Scientist: What surface does this nanobody cover on its target, a DUF6197 family protein from Mycobacteroides chelonae?

Target: MSEKTVVEILEGGLDYLRKNGWRRGDFGYENPGDTCKAFALGAIYAAGEVPAGNFWGSPINIRSAVHCLNDELPSNAHGSVTYFNDAIAKRRRDVERVFARAIKKAKLDAAESATQTVEAA

Starting nanobody: QVQLVETGGGLVQAGGSLRLSCVASGGTSSINLVGWFRQAPGKERDFVAGIFWYVGLTYYQDSVKGRFTISRDNAKNTVYLQMNSLKPEDTAVYYCKADSLDSSRPGRWLDVWGRGTLVTVSS

Predicted complex (target, then binder):
């Protein structure tokens, strides 16, 4: 499997939602190649090209991407993007804003790492 | 900090049923998901089933699909594992696990384990 960065996964998830649509109450996505409406976590699995399923059994970059989303939630979402998606968000745009914040932070973190590598060399 | 306590283990004949309970206490508002794992003697802990704390989405290891059901009662801060059609190979210590925010390290996520409950399935 090619190793996607956290940024690539988050961007791919946002792109999936924009192209295929957003839903509540279900992953929507089950397997690589699906193009049905998905909730936020389903879109992350789709971007990672992995089957929906056990979060703890997912590759580290998938789990890290989900945690990046969780970190950008309002406090009433209790650090749960799945709860935010189903109980707090009113429109797809609300979920897209969480993705956008997570992408911005992940890009800053990646740029910081690249700078440290160049300086060490 | 979230704390988890499992109950409901015991001895049962093959084909029988048990229901395990995992009671959460402490910072339960920070829980994202809860799962059951099991460890047979000499084996690693293996995933069994998981449920998202607030939304009720579930997922299962293939070997237990159709036989085990995970559910939740958030009013009681409890996650259940209903185990039906039990087989001797289901014998293990069953552990509850949660993924939650670490209140001591902002922006960090923490796996919390219970102490386990023994399930023995006799042939």
């Amino acid at each position: 499997m090619s190793e996607k960065t956290v940024v690539e996964i988050l961007e791919g998830g946002l792109d999936y939602l924009r192209k295929n649509g957003w839903r509540r109450g279900d992953f929507g996505y089950e397997n690589p190649g699906d193009t049905c409406k998905a909730f936020a976590l389903g879109a992350i699995y789709a971007a990672g090209e992995v089957p929906a399923g056990n979060f703890w059994g997912s590759p580290i970059n998938i789990r890290s991407a989900v945690h990046c989303l969780n970190d950008e939630l309002p406090s009433n979402a209790h650090g749960s993007v799945t709860y935010f998606n189903d109980a707090i968000a009113k429109r797809r745009r609300d979920v897209e804003r969480v993705f956008a914040r997570a992408i911005k932070k992940a890009k800053l973190d990646a740029a910081e790492s690249a700078t440290q590598t160049v300086e060490a060399a | 900090q979230v704390q988890l306590v499992e109950t409901g283990g015991g001895l049962v004949q093959a084909g029988g049923s048990l229901r395990l309970s995992c009671v959460a206490s402490g910072g339960t508002s920070s829980i994202n998901l809860v799962g059951w794992f099991r460890q047979a003697p000499g084996k690693e802990r293996d995933f069994v089933a998981g449920i998202f704390w607030y939304v009720g989405l579930t997922y299962y290891q293939d070997s237990v699909k159709g036989r085990f059901t995970i559910s939740r009662d958030n009013a009681k801060n409890t996650v259940y594992l209903q185990m039906n059609s039990l087989k001797p190979e289901d014998t293990a210590v069953y552990y509850c696990k949660a993924d939650s925010l670490d209140s001591s390290r902002p922006g960090r996520w923490l796996d919390v384990w219970g102490r386990g409950t023994l399930v023995t399935v006799s042939s």

Colleague: A patch of helices and loops, with exposed F55 and W56 beside polar H67, N70 and D71, and a stretch from H78 to D86. Numbering is sequential along each chain, not an antibody scheme. All structures and binding effects here are predicted; none is measured.

Scientist: If a variant with the binder mutations L33A, Y54R and W109R were built, would it beat the start?

Colleague: Probably not; it is predicted to fall short. L33 rests on target F55 and W56, Y54 on H78, S80 and Y83, and W109 hydrogen-bonds to D71. The variant has no reliable pose, so the cause is unclear.

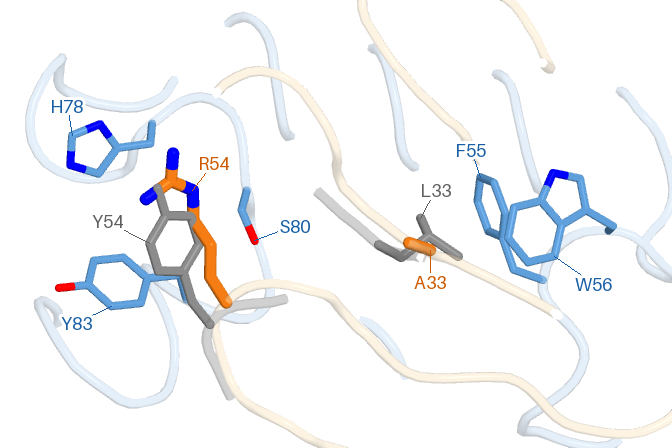
Y54R and L33A near target F55, W56, H78 and Y83, with old side chains gray, new ones orange and target residues blue. Throughout, dashed lines are the polar contacts of just the one model drawn; some don't hold up in repeat predictions, and the text doesn't count them.

Scientist: Your verdict on S30M, G35S and F52I: help, hindrance or neither?

Colleague: A large predicted hindrance, with no convincing placement. S30 and G35 only graze the target, whereas F52 lies against its L41 and T82. Losing that ring may matter, but it isn't isolated.

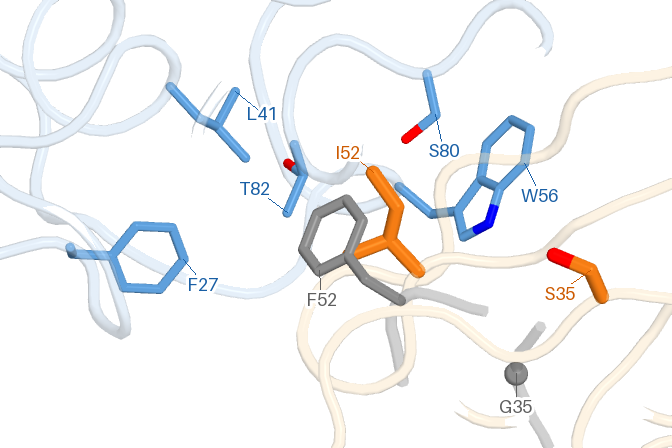
F52I and G35S near target L41, W56 and T82.

Scientist: Gain, loss or no change from W109F alone?

Colleague: A predicted loss. This CDR3 tryptophan covers target H67, N70 and G79, and phenylalanine lacks its ring NH for bonding to D71. No dependable pose emerges to check that explanation.

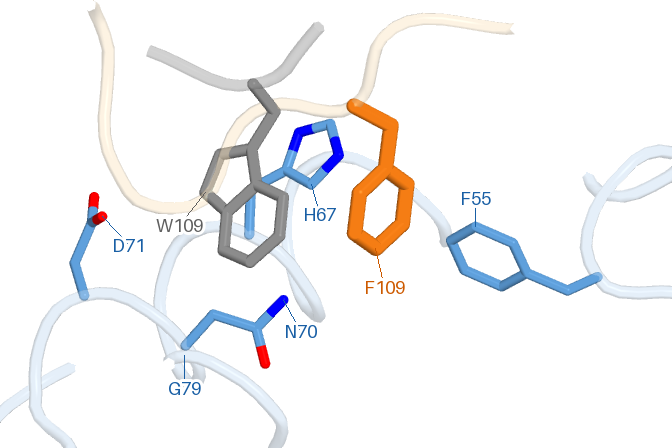
W109F near target H67, N70, D71 and G79.

Scientist: Would L101N, also in CDR3, beat the start?

Colleague: Most likely, by a wide predicted margin; it becomes the best design so far. Leucine brushes target G79, asparagine brushes D71, and binder V55 leaves D86. Those contacts don't explain the gain, though an amide may suit these polar surroundings.

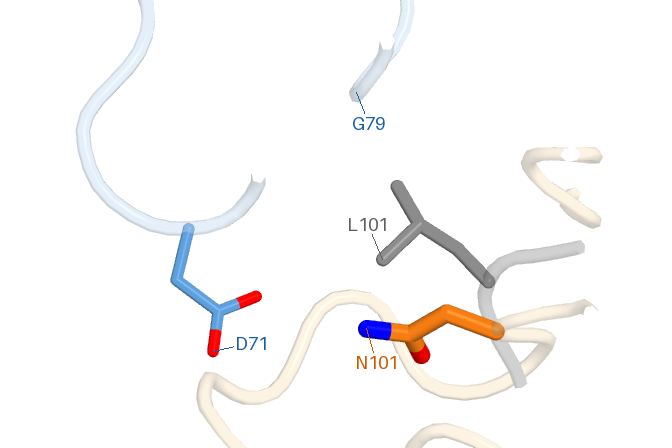
L101N near target D71 and G79.

Scientist: How do you judge W109F with N101 in place?

Colleague: Neither help nor hindrance in the prediction, so W109 stays. The pose shifts: the ring gives up target N70 and D71 and sits on I60, R63, S64 and H67. Binder D99 gains a salt bridge to R63, perhaps compensating, although binder K97 also nears that positive charge.

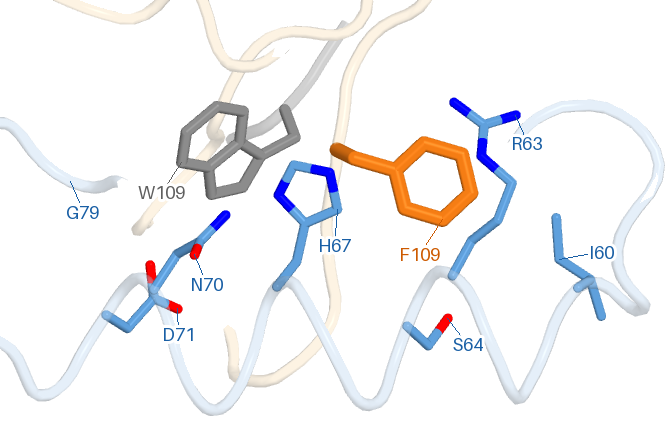
W109F among target I60, R63, S64, H67 and D71.

Scientist: Gain or loss from V34I with F52R?

Colleague: A large predicted loss, without a trustworthy pose. V34 hardly reaches target W56, while F52 nestles against F27, L41 and T82. A charge plausibly fits that greasy spot badly, though V34I may contribute.

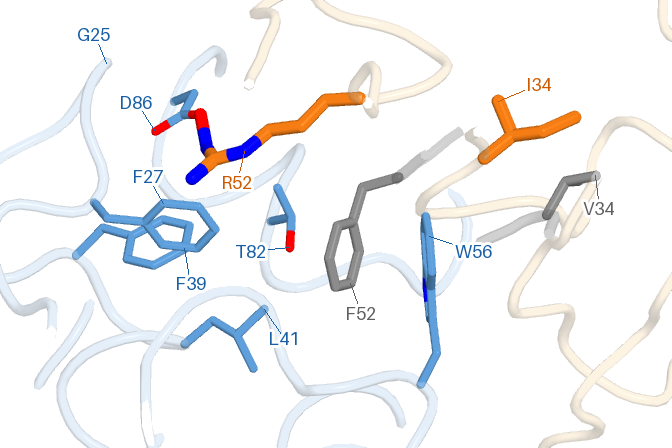
F52R and V34I near target F27, L41, W56 and T82.

Scientist: Would G35T, Y54F and Y59I improve on the best design so far?

Colleague: Probably not; expected binding is far weaker, and the placement uncertain. They crowd a glycine beside target W56, remove a hydroxyl near H78, S80 and Y83, and take a ring off G53 and N54. Any could be responsible.

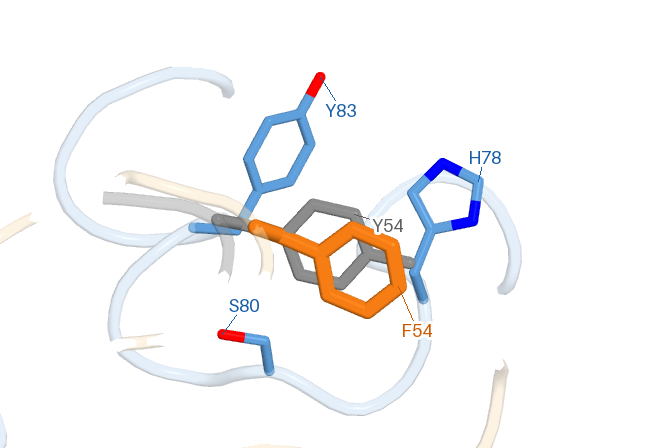
Y54F near target H78, S80 and Y83.

Scientist: What's the verdict on L33M with N101M?

Colleague: A large predicted hindrance. M33 still lies on target F55 and W56, and M101 still skims D71. Binder F47 loses W56 while Y59 gains F27. That explains little, but the result fits a preference for polarity at 101.

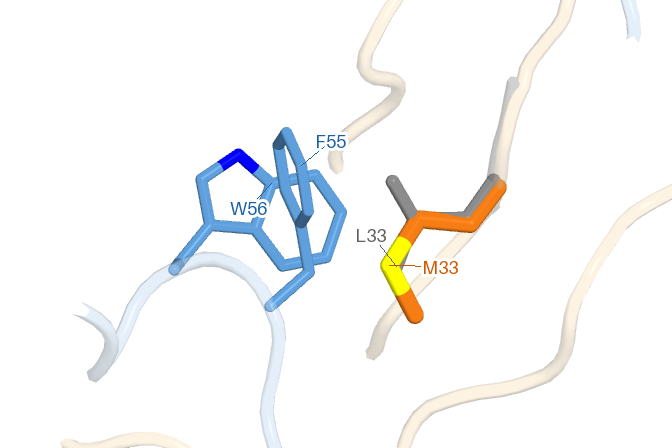
L33M beside target F55 and W56.

Scientist: Gain, loss or no change from V55H with G107R?

Colleague: A predicted gain, and both carry forward. In CDR2, histidine keeps valine's contacts with target T82 and Y83 and adds a hydrogen bond to D86. In CDR3, arginine trades glycine's backbone bond to D71 for packing there and a salt bridge to E72, despite target K105 nearby. Either could supply the benefit.

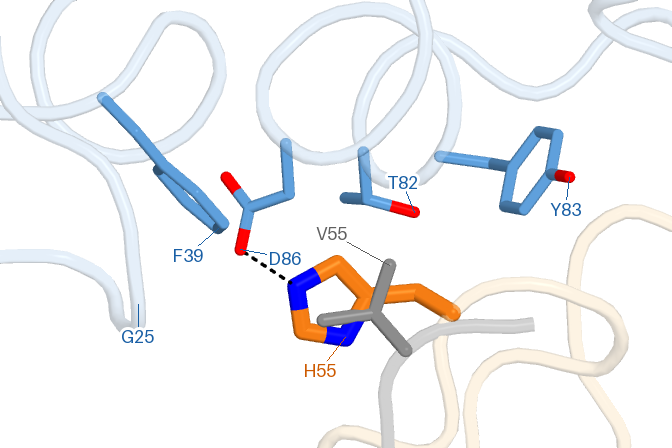
V55H near target T82, Y83 and D86.

Scientist: Would adding Y54M, K97M and D111S do better?

Colleague: Probably not; it is modelled as far worse, in a different pose. M54 has no stable contact where tyrosine met target H78, S80 and Y83. M97 loosens from W56, and S111 hydrogen-bonds to R63 instead of W56. Both patches seem disturbed.

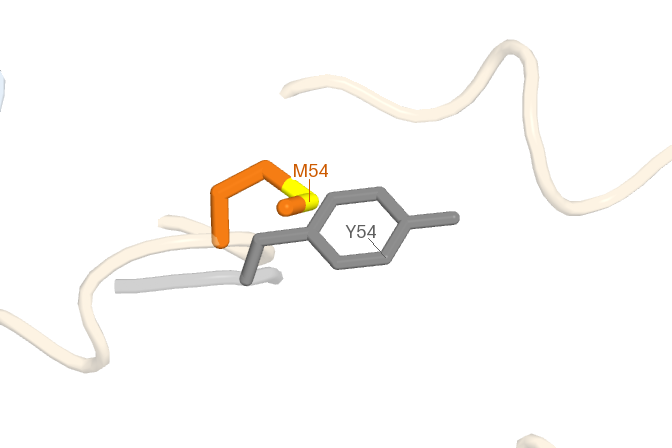
Y54M, with the old binder laid onto the new pose and no target residue close enough to draw.

Scientist: Do Y54F, A98M and D99F help or hinder?

Colleague: They hinder greatly in the prediction. F54 loses target S80, and M98, like alanine, scarcely meets W56. F99 keeps F55 and W56 but cannot make aspartate's hydrogen bond to H67, and binder W109 loses its bond to D71. The missing polar contacts may be the cost.

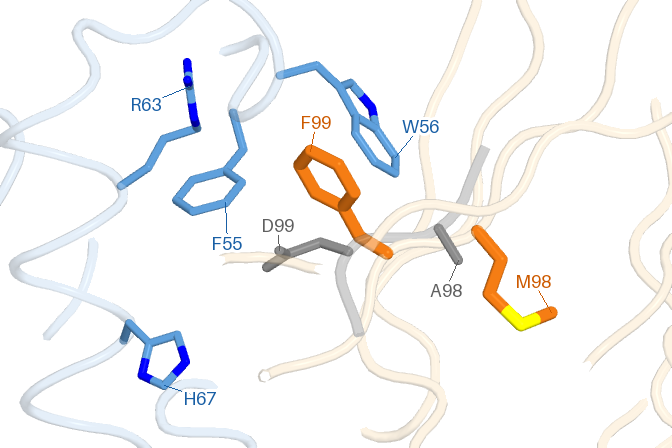
D99F and A98M near target F55, W56, R63 and H67.

Scientist: Gain, loss or no change from S29D in CDR1?

Colleague: No real change is predicted, so S29 stays. Either side chain only grazes target H78, probably leaving the charge little to act on.

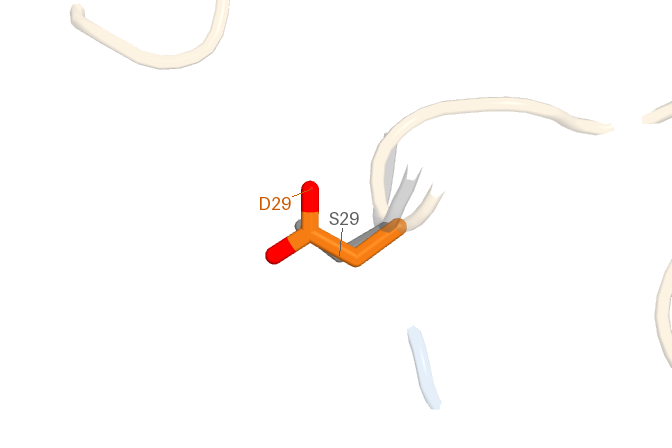
S29D, with no target residue close enough to draw.

Scientist: Would L57V with Y59H beat the best design so far?

Colleague: Probably not; predicted binding falls sharply, with no credible pose. L57 reaches target D26, F27 and F39, and Y59 covers G53 and N54. Smaller side chains may fail to span those gaps.

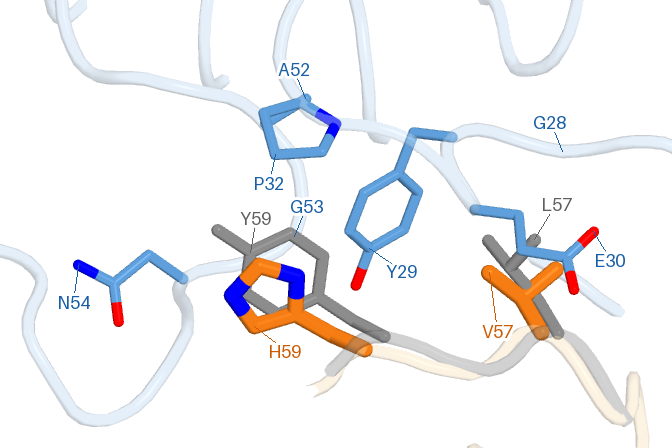
L57V and Y59H near target Y29, G53 and N54.

Scientist: And your verdict on N32L in CDR1?

Colleague: A large predicted hindrance. Asparagine lightly touches target F55, V66 and N70; leucine leans on S80. CDR3 contacts rearrange: binder D99, R107 and W109 lose packing on H67, D71 and N70 respectively, despite new bonds to R63 and H67. Leucine may unsettle this polar junction.

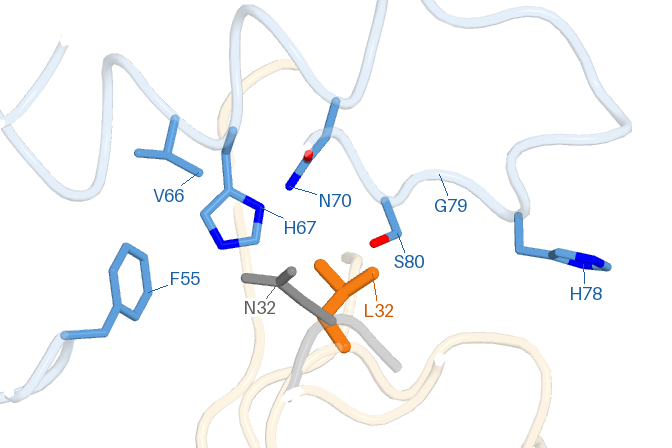
N32L near target F55, V66, N70 and S80.

Scientist: Gain or loss from L33A, R107G and W109F together?

Colleague: A predicted gain, and all carry forward. The pose shifts. A33 eases off target F55 and W56, the restored glycine swaps the E72 salt bridge for a backbone bond to S64, and F109 leaves D71 for I60, R63 and S64, keeping H67. Binder N32 now hydrogen-bonds to N70, and F52 reaches F55. Smaller side chains may permit this reseating; W109F alone gave no gain, so context seems to matter.

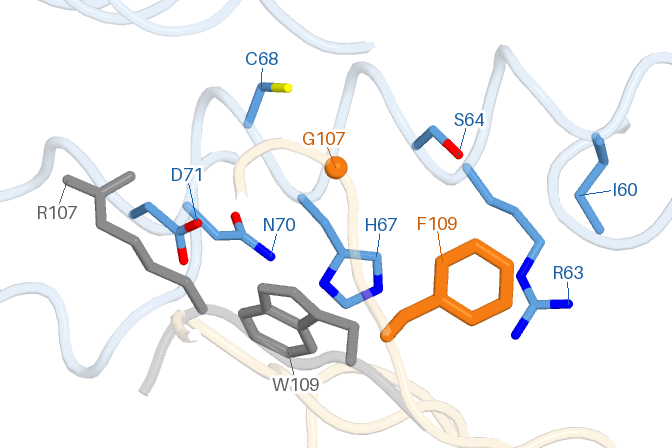
W109F and R107G near target I60, R63, S64, H67 and D71.

Scientist: Would A33M, F52L and F109W improve on that?

Colleague: Probably not; it is expected to bind far less well. M33 regains packing on target F55 and W56, and W109 touches the same residues as F109. L52 keeps T82 but loses L41 and F55, which makes it a suspect, though not an isolated one.

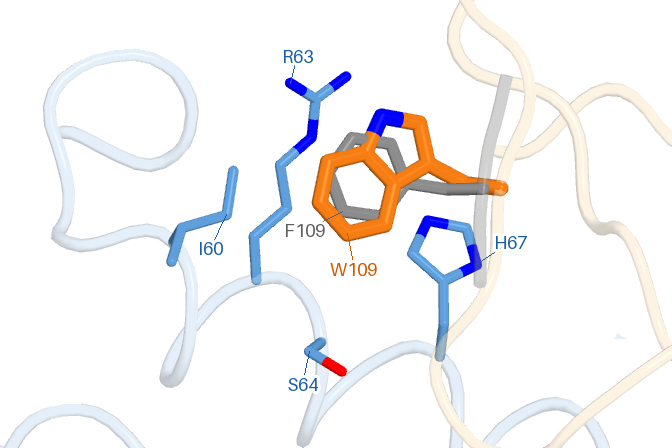
F109W against target I60, R63, S64 and H67.

Scientist: Help or hindrance from R105H with D111W?

Colleague: A large predicted hindrance, with no reliable pose. Binder R105 forms a salt bridge with target D109 and a hydrogen bond to S113, and binder D111 pairs with R63. Removing both charges probably forfeits that complementarity.

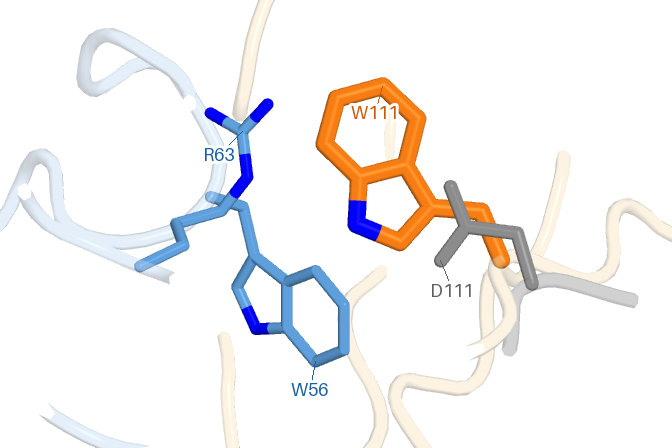
D111W near target W56 and R63.

Scientist: Which design is best overall?

Colleague: The one with L33A, V55H, L101N and W109F. It has a confidently modelled interface and is predicted to bind far better than the start.

Final nanobody: QVQLVETGGGLVQAGGSLRLSCVASGGTSSINAVGWFRQAPGKERDFVAGIFWYHGLTYYQDSVKGRFTISRDNAKNTVYLQMNSLKPEDTAVYYCKADSNDSSRPGRFLDVWGRGTLVTVSS

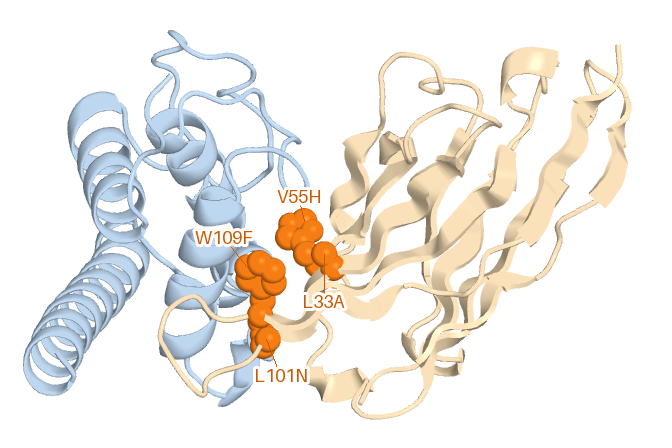
The final complex, with the target pale blue, the binder pale orange and side chains that differ from the start as orange spheres.

Scientist: So what does this target want from a binder?

Colleague: The predictions favor aromatic cover beside a polar network. Binder F37, F47 and Y59 meet target W56, F52 spans L41, F55 and T82, and L57 reaches F39. Y54 and H55 line Y83, with H55 bonding to D86. Asparagines at binder 32 and 101 suit target H67 and N70, and have the clearest single-mutation support. Binder D99 and D111 pair with target R63, and binder R105 with target D109. Phenylalanine at binder 109 is favored in company with small residues at 33 and 107.

They disfavor leucine at 32 and 101. On the weaker evidence of combined mutations, they also argue against replacing the rings at 52, 54 and 59, shortening L57, enlarging G35, or removing those paired charges.